Biochemist: The target is the bacterial mRNA interferase toxin YafQ: MRTIEYSTRFKKDYKRESKGQYRKTLDADLEAVLSLLLSDTPLPTKYKDHILIGNWGNYRECHIKPDLLLIYQLPDENTLSLARLGSHSELFS

The starting minibinder is: GEAETNRRFIALLRRAISLVRNDAPPAAFERLARSGQSFADSLADDDNPANVDRGLAAIQFRILAFDIEAGLSDDGKRALVLQFKQLLATAQQ

Predicted structure:
């Protein structure tokens, strides 16, 4: 089982989203996806999990909700590194 | 106030570590997860950065309860204890 690393930027993102439109479901949604990632269980298709390229090389993105994205990395077999959390507009505008 | 909120967080973290080390039954972890969620729900809606770690820890208590029910490995238990100890050290500063 992996250990979680929360980036400084992810913590700021989490704080923002905890006060935002998804605040009532955010913690449950994170619990579900993090539980799968920590156990190396393949994410179900609904998460649209995929590799990012370019400046985000070696990072992955999944959709916790249709417009709530988690950017994360599996840098080694023991680590889950959380990079960003937010809408597509928030993360890529 | 903040001193009391911090003492409650420390108590939850110590409880989590103790439950793992003593191989507590699944029901104890379920109670911890419920206590953690209630604590997170009670957090003031302010800009206190400590509330990010508190919210994230509550998610981890729920993941822990699920993983205990599913048969968490000794390596997984050690990893979680290390993460909780890091949060505990920060909260005690």
């Amino acid at each position: 089982m992996r250990t979680i690393e929360y980036s400084t930027r992810f913590k700021k993102d989490y704080k923002r989203e905890s006060k935002g439109q998804y605040r009532k479901t955010l913690d449950a949604d994170l619990e579900a996806v993090l539980s799968l990632l920590l156990s190396d269980t393949p994410l179900p298709t609904k998460y649209k999990d995929h590799i990012l390229i370019g400046n985000w090389g070696n990072y992955r993105e999944c959709h916790i909700k249709p417009d709530l994205l988690l950017i994360y990395q599996l840098p080694d077999e023991n680590t889950l590194s959380l990079a960003r959390l937010g809408s597509h507009s928030e993360l890529f505008s | 106030g903040e001193a009391e909120t911090n003492r409650r967080f420390i108590a939850l973290l110590r409880r989590a570590i103790s439950l793992v080390r003593n191989d507590a039954p699944p029901a104890a972890f379920e109670r911890l997860a419920r206590s953690g969620q209630s604590f997170a729900d009670s957090l003031a809606d302010d800009d206190n950065p400590a509330n990010v770690d508190r919210g994230l820890a509550a998610i981890q208590f729920r993941i822990l309860a699920f993983d205990i029910e599913a048969g968490l490995s000794d390596d997984g238990k050690r990893a979680l204890v290390l993460q909780f100890k890091q949060l505990l050290a920060t909260a005690q500063q």

Structural biologist: All structures and binding changes here are predictions, not measurements.

Biochemist: Quick check on binder mutation L56->W: gain, loss, or wash?

Structural biologist: A large predicted loss. L56, on binder helix 3, rests against target Y6 and Y14. With tryptophan there is no reliable bound pose, perhaps because its double ring is too bulky for that space.

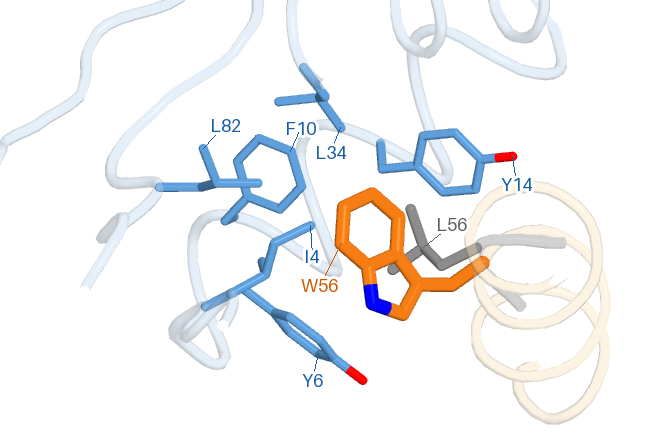
L56->W near target Y6, F10 and Y14, with the old side chain gray, the new one orange and target residues blue. Dashes in these pictures mark polar contacts in a single prediction; the description keeps to bonds found in a majority of the models.

Biochemist: Is the effect of F66->K on affinity positive, negative, or null?

Structural biologist: Strongly positive, as modelled. The helix 3 phenylalanine only grazes target S35, whereas lysine lies against target E31 and forms a salt bridge with it. Complementary charge probably serves this acidic spot better than a ring. This variant becomes the current lead.

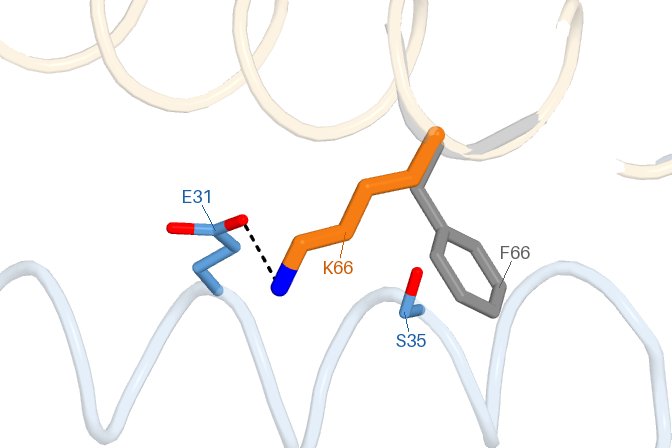
F66->K beside target E31 and S35.

Biochemist: Where does D53->E with R62->P stand against the current lead?

Structural biologist: Far behind in predicted binding. On helix 3, D53 pairs with target K11 and R62 with target E31, and the variant has no dependable pose. Glutamate keeps its charge while proline can distort a helix, but this pair cannot apportion the blame.

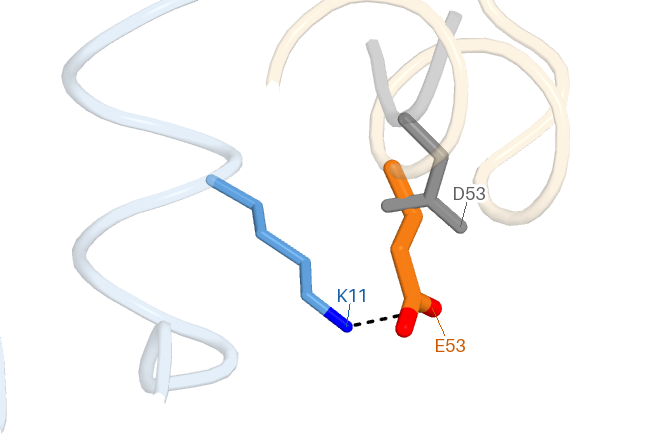
D53->E beside target K11.

Biochemist: True or false: L56->H costs some binding.

Structural biologist: True, the predicted loss is large. In the current lead, leucine nestles among target Y6, F10 and Y14. Histidine yields no convincing complex, suggesting that a polar ring suits this aromatic patch poorly.

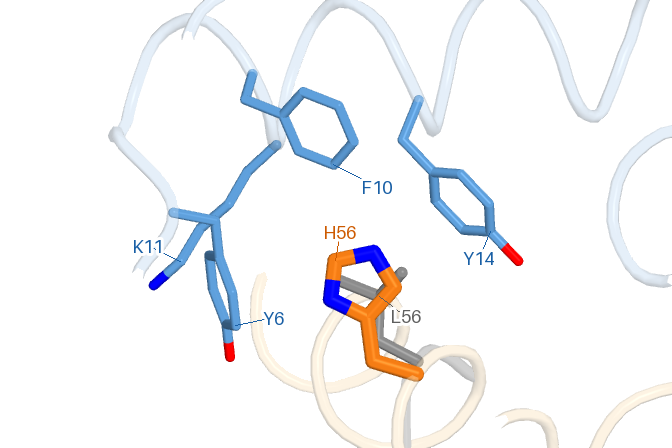
L56->H near target Y6, F10 and Y14.

Biochemist: L56->D together with I59->E: gain, loss, or wash?

Structural biologist: A heavy computed loss. Binder L56 covers the aromatic patch, while I59, a turn along, meets target Y14, D27, L30 and E31. The variant has no trustworthy pose. Burying acids, especially near other acids, is probably costly, though neither mutation is isolated.

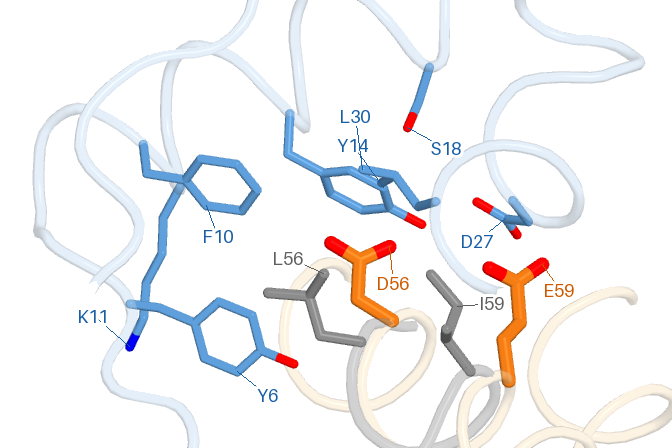
L56->D and I59->E laid onto the earlier pose, near target Y6, Y14, D27 and L30.

Biochemist: Is K66->E positive, negative, or null for affinity?

Structural biologist: Negative, by prediction. Glutamate still touches target E31, but the salt bridge gives way to neighbouring negative charges. That supports the idea that charge is what makes lysine useful here.

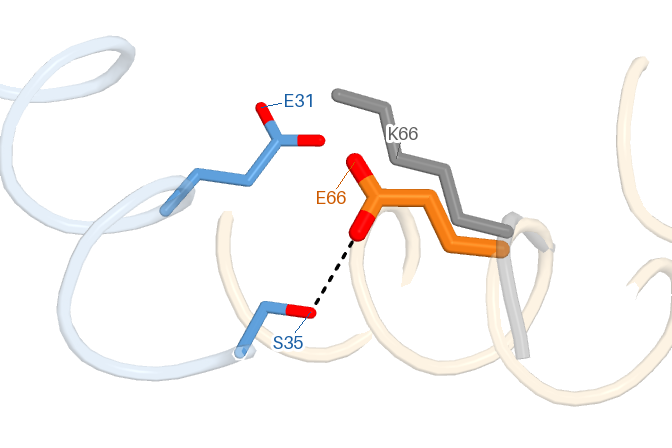
K66->E beside target E31 and S35.

Biochemist: Where does L56->R stand relative to the current lead?

Structural biologist: Far behind, as computed. Leucine's fit against target Y6, F10 and Y14 is replaced by no credible docking at all. Arginine is long and charged, and the patch probably cannot repay the cost of stripping away its water.

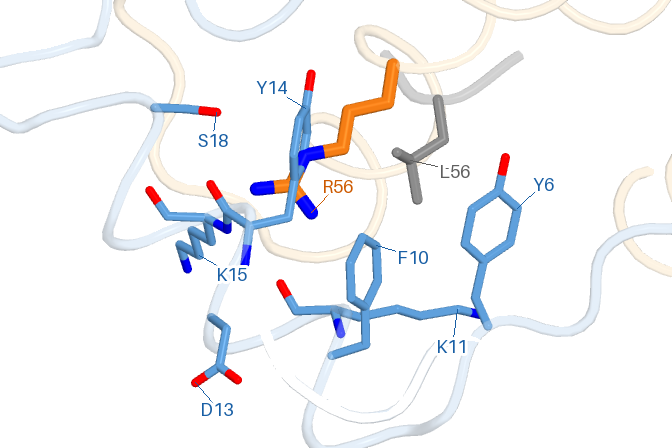
L56->R laid onto the earlier pose, near target Y6, F10, K11 and Y14.

Biochemist: True or false: I59->L with Q92->E costs binding.

Structural biologist: True, predicted binding falls. Leucine keeps target L30 and E31 but loses Y14 and D27, even as binder D67 and L72 gain contact with target M1. Position 92, on helix 4, has no lasting contact either way. Altered branching at 59 is a plausible cause, but it is not isolated.

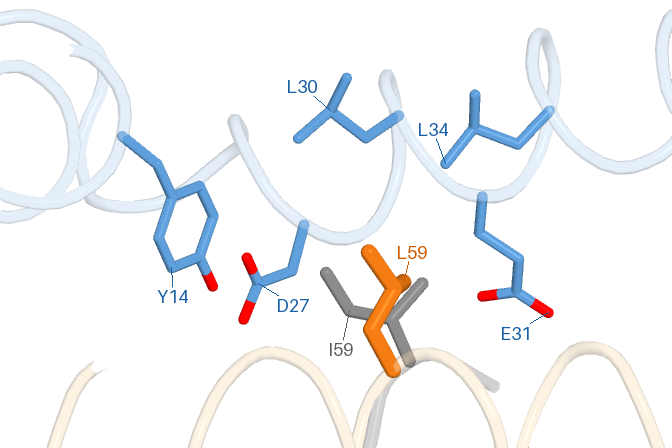
I59->L near target Y14, D27, L30 and E31.

Biochemist: Quick check on L72->T plus A79->E: gain, loss, or wash?

Structural biologist: A modelled loss. Binder loop residue 72 gives up its faint contact with target M1, and position 79 on helix 4 goes from brushing target M1 and T3 to only T3. Binder K66 also loses its salt bridge to target E31. Either mutation could be responsible.

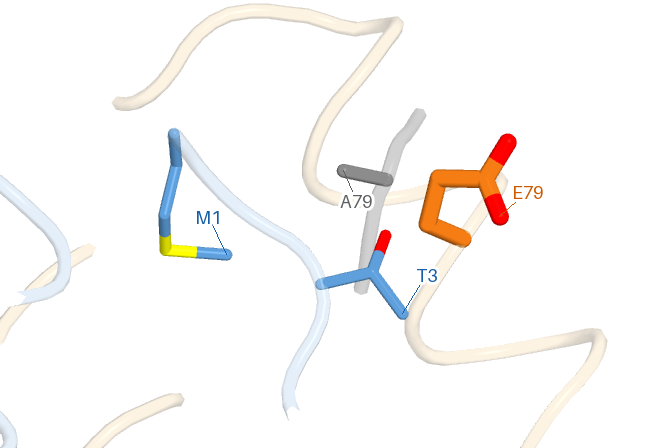
A79->E near target M1 and T3.

Biochemist: Is the effect of L56->D with K66->I positive, negative, or null?

Structural biologist: Strongly negative in the prediction, with no reliable pose. Aspartate brings charge to the target's aromatic patch, and isoleucine cannot make lysine's salt bridge to target E31. Both may contribute.

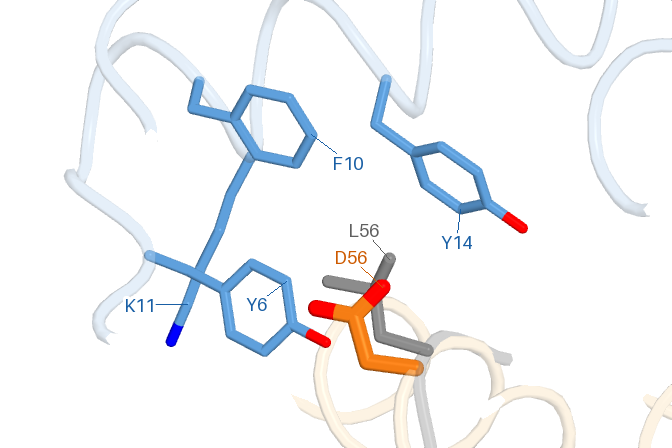
L56->D laid onto the earlier pose, near target Y6, F10 and Y14.

Biochemist: How does L56->I compare with the current lead?

Structural biologist: Ahead in predicted binding. Isoleucine keeps target Y6 and Y14 but loses F10. Binder V52 picks up target Y14 as I59 releases it, and new hydrogen bonds join binder D53 to target Y6 and binder D75 to the target M1 backbone. A similarly sized hydrophobe may let its neighbours settle better. This is now the current lead.

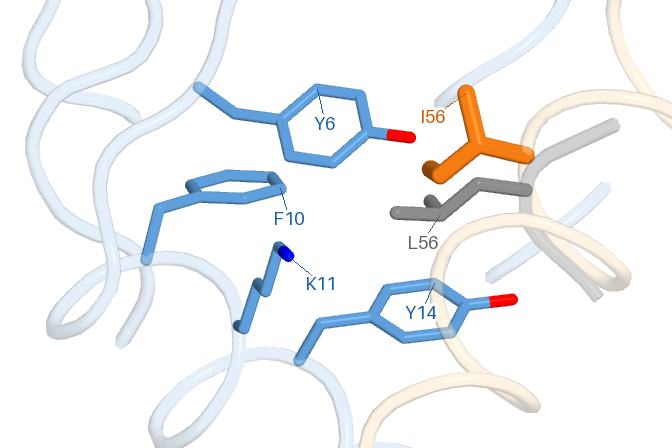
L56->I near target Y6, F10 and Y14.

Biochemist: True or false: I63->N costs binding.

Structural biologist: True, and heavily, as modelled. I63 on helix 3 sits against target E31, L34 and S35. Asparagine leaves the docking uncertain, probably because a polar amide is a poor partner for the target leucine.

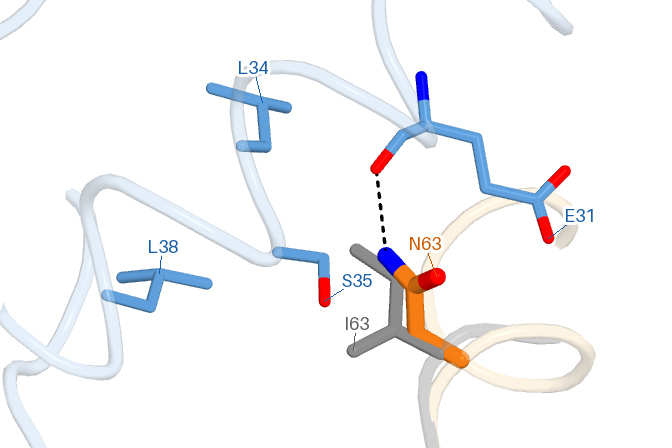
I63->N near target E31, L34, S35 and L38.

Biochemist: R62->P alone: gain, loss, or wash?

Structural biologist: A large predicted loss, without a dependable pose. Arginine lies along target E31 and pairs with its charge, while proline removes that partner and probably disrupts helix 3. This could account for the earlier result with D53->E, whose own effect stays unknown.

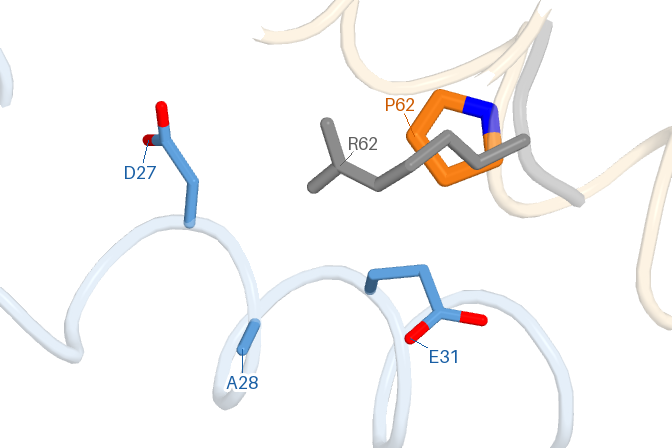
R62->P near target D27, A28 and E31.

Biochemist: Is L80->F positive, negative, or null for affinity?

Structural biologist: Positive, as computed. Both side chains reach from helix 4 to target M1, so the contacts alone don't explain the gain, though aromatic rings often sit well against methionine. F80 joins K66 and I56 in the current lead.

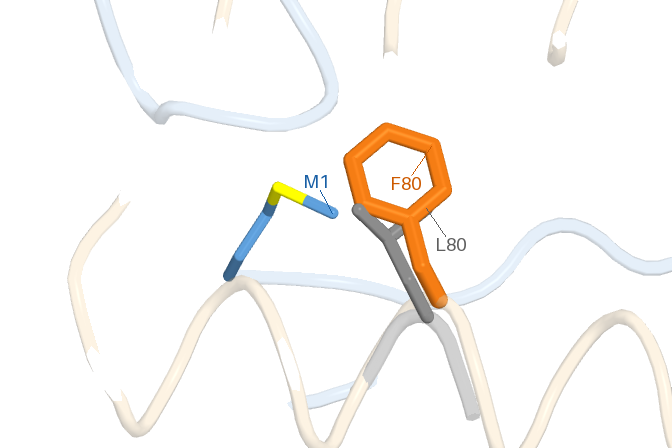
L80->F beside target M1.

Biochemist: Where does I63->H stand against the current lead?

Structural biologist: Far behind, by prediction. Isoleucine contacts target E31, L34 and S35, whereas histidine gives no convincing complex. Together with asparagine, it suggests that this position needs a nonpolar side chain.

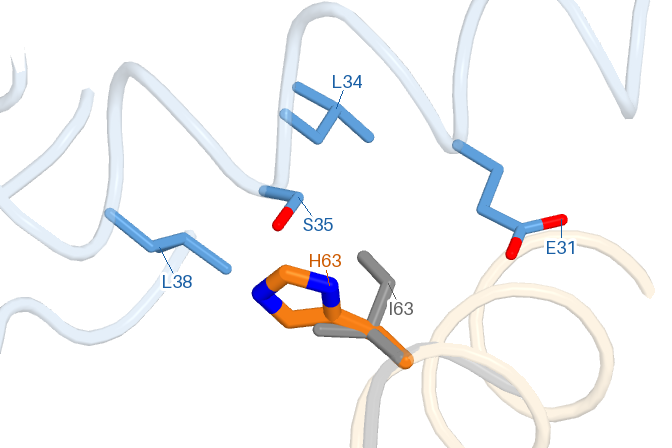
I63->H laid onto the earlier pose, near target E31, L34, S35 and L38.

Biochemist: True or false: V52->M with Q60->Y costs binding.

Structural biologist: True, modelled binding drops sharply. On helix 3, methionine gains target Y6 and F10 but loses K15, while tyrosine keeps target I4 and adds L38. However, binder D47 and D75 lose their hydrogen bonds to target K15 and M1, and binder I56 leaves target Y14. The larger side chains may displace their neighbours.

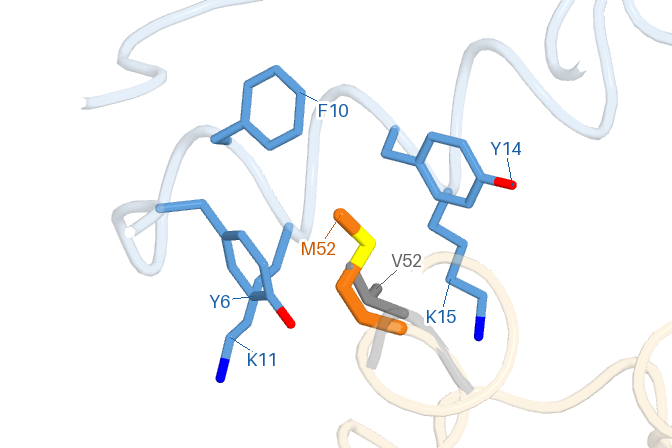
V52->M near target Y6, F10, K11, Y14 and K15.

Biochemist: Quick check on N48->D: gain, loss, or wash?

Structural biologist: A predicted wash. Either residue in this binder loop only skims target K15, and the new charge forms no salt bridge. The current lead keeps N48.

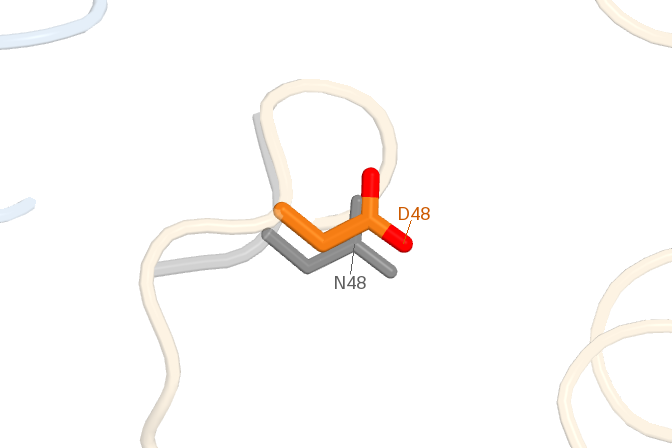
N48->D, with no target residue close enough to be drawn.

Biochemist: Is Q37->M with F80->T positive, negative, or null?

Structural biologist: Strongly negative, as modelled. Position 37 on helix 2 loses a glancing contact with target D27, and position 80 lets go of target M1. The binder shifts: V52 meets target Y6 and F10, and I56 meets target I4, but D45 loses target K19, and D47 and V52 lose links to target K15. Losing an anchor on helix 4 could explain this, though the mutations are not separated.

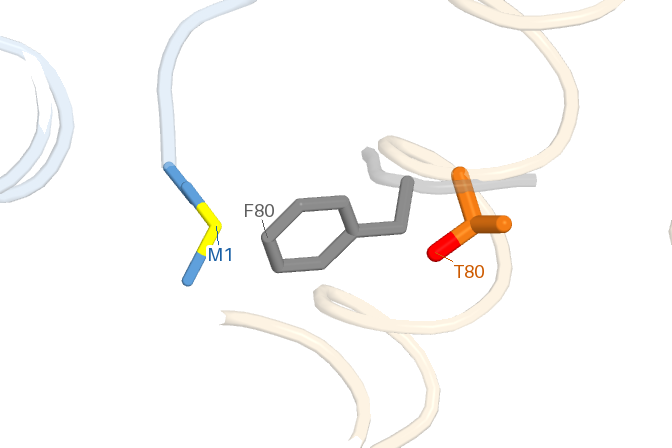
F80->T beside target M1.

Biochemist: Where does I56->L with L87->F stand against the current lead?

Structural biologist: Ahead in predicted binding, so it takes over. Leucine regains target F10, and F87 on helix 4 presses against target Y6, which L87 only grazes. Binder D53 trades its hydrogen bond to target Y6 for a salt bridge to K11, while binder Q60 and Q83 lose packing against target I4 and T3, respectively. Since isoleucine comes out ahead in the earlier comparison, F87 may drive the gain, but no variant isolates it.

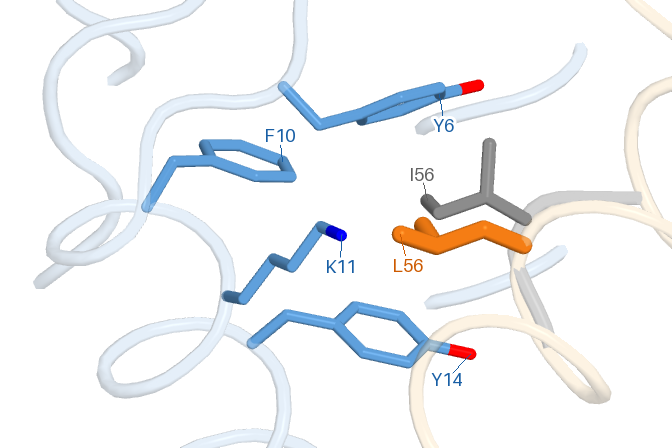
I56->L near target Y6, F10, K11 and Y14.

Biochemist: Which design is best overall?

Structural biologist: That one, which is predicted to bind far better than the start. It carries F66->K, L80->F and L87->F, with leucine back at 56: GEAETNRRFIALLRRAISLVRNDAPPAAFERLARSGQSFADSLADDDNPANVDRGLAAIQFRILAKDIEAGLSDDGKRAFVLQFKQFLATAQQ

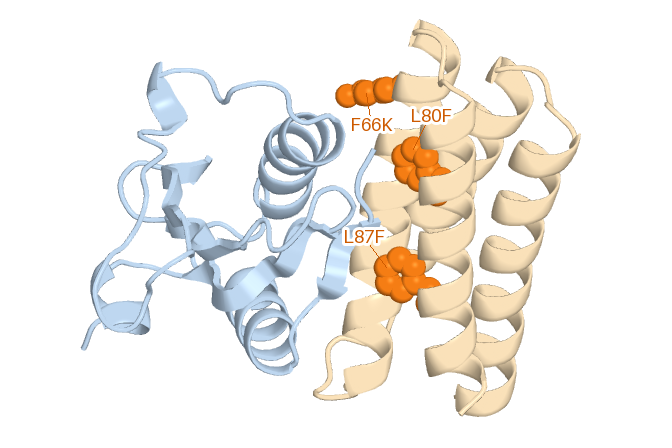
The final complex, with the target pale blue, the binder pale orange and side chains that differ from the start as orange spheres.

Biochemist: What does this target want from a binder?

Structural biologist: The predictions favor medium-sized aliphatic side chains along binder helix 3: leucine or isoleucine at 56 against the target's aromatic patch, valine at 52 beside it, and isoleucines at 59 and 63 against target L30 and L34. They favor complementary charges around that core, with binder R62 and K66 facing target E31, and binder D47 and D53 facing target K19 and K11. On helix 4, they favor phenylalanine at 80 against target M1, and possibly at 87 against target Y6.

They disfavor very bulky, polar or charged residues at binder position 56, polar ones at 63, proline at 62 and an acid at 66. Enlarging 52 and 60 together also fares badly, and shrinking 80 looks risky, although that evidence comes only from a paired mutation.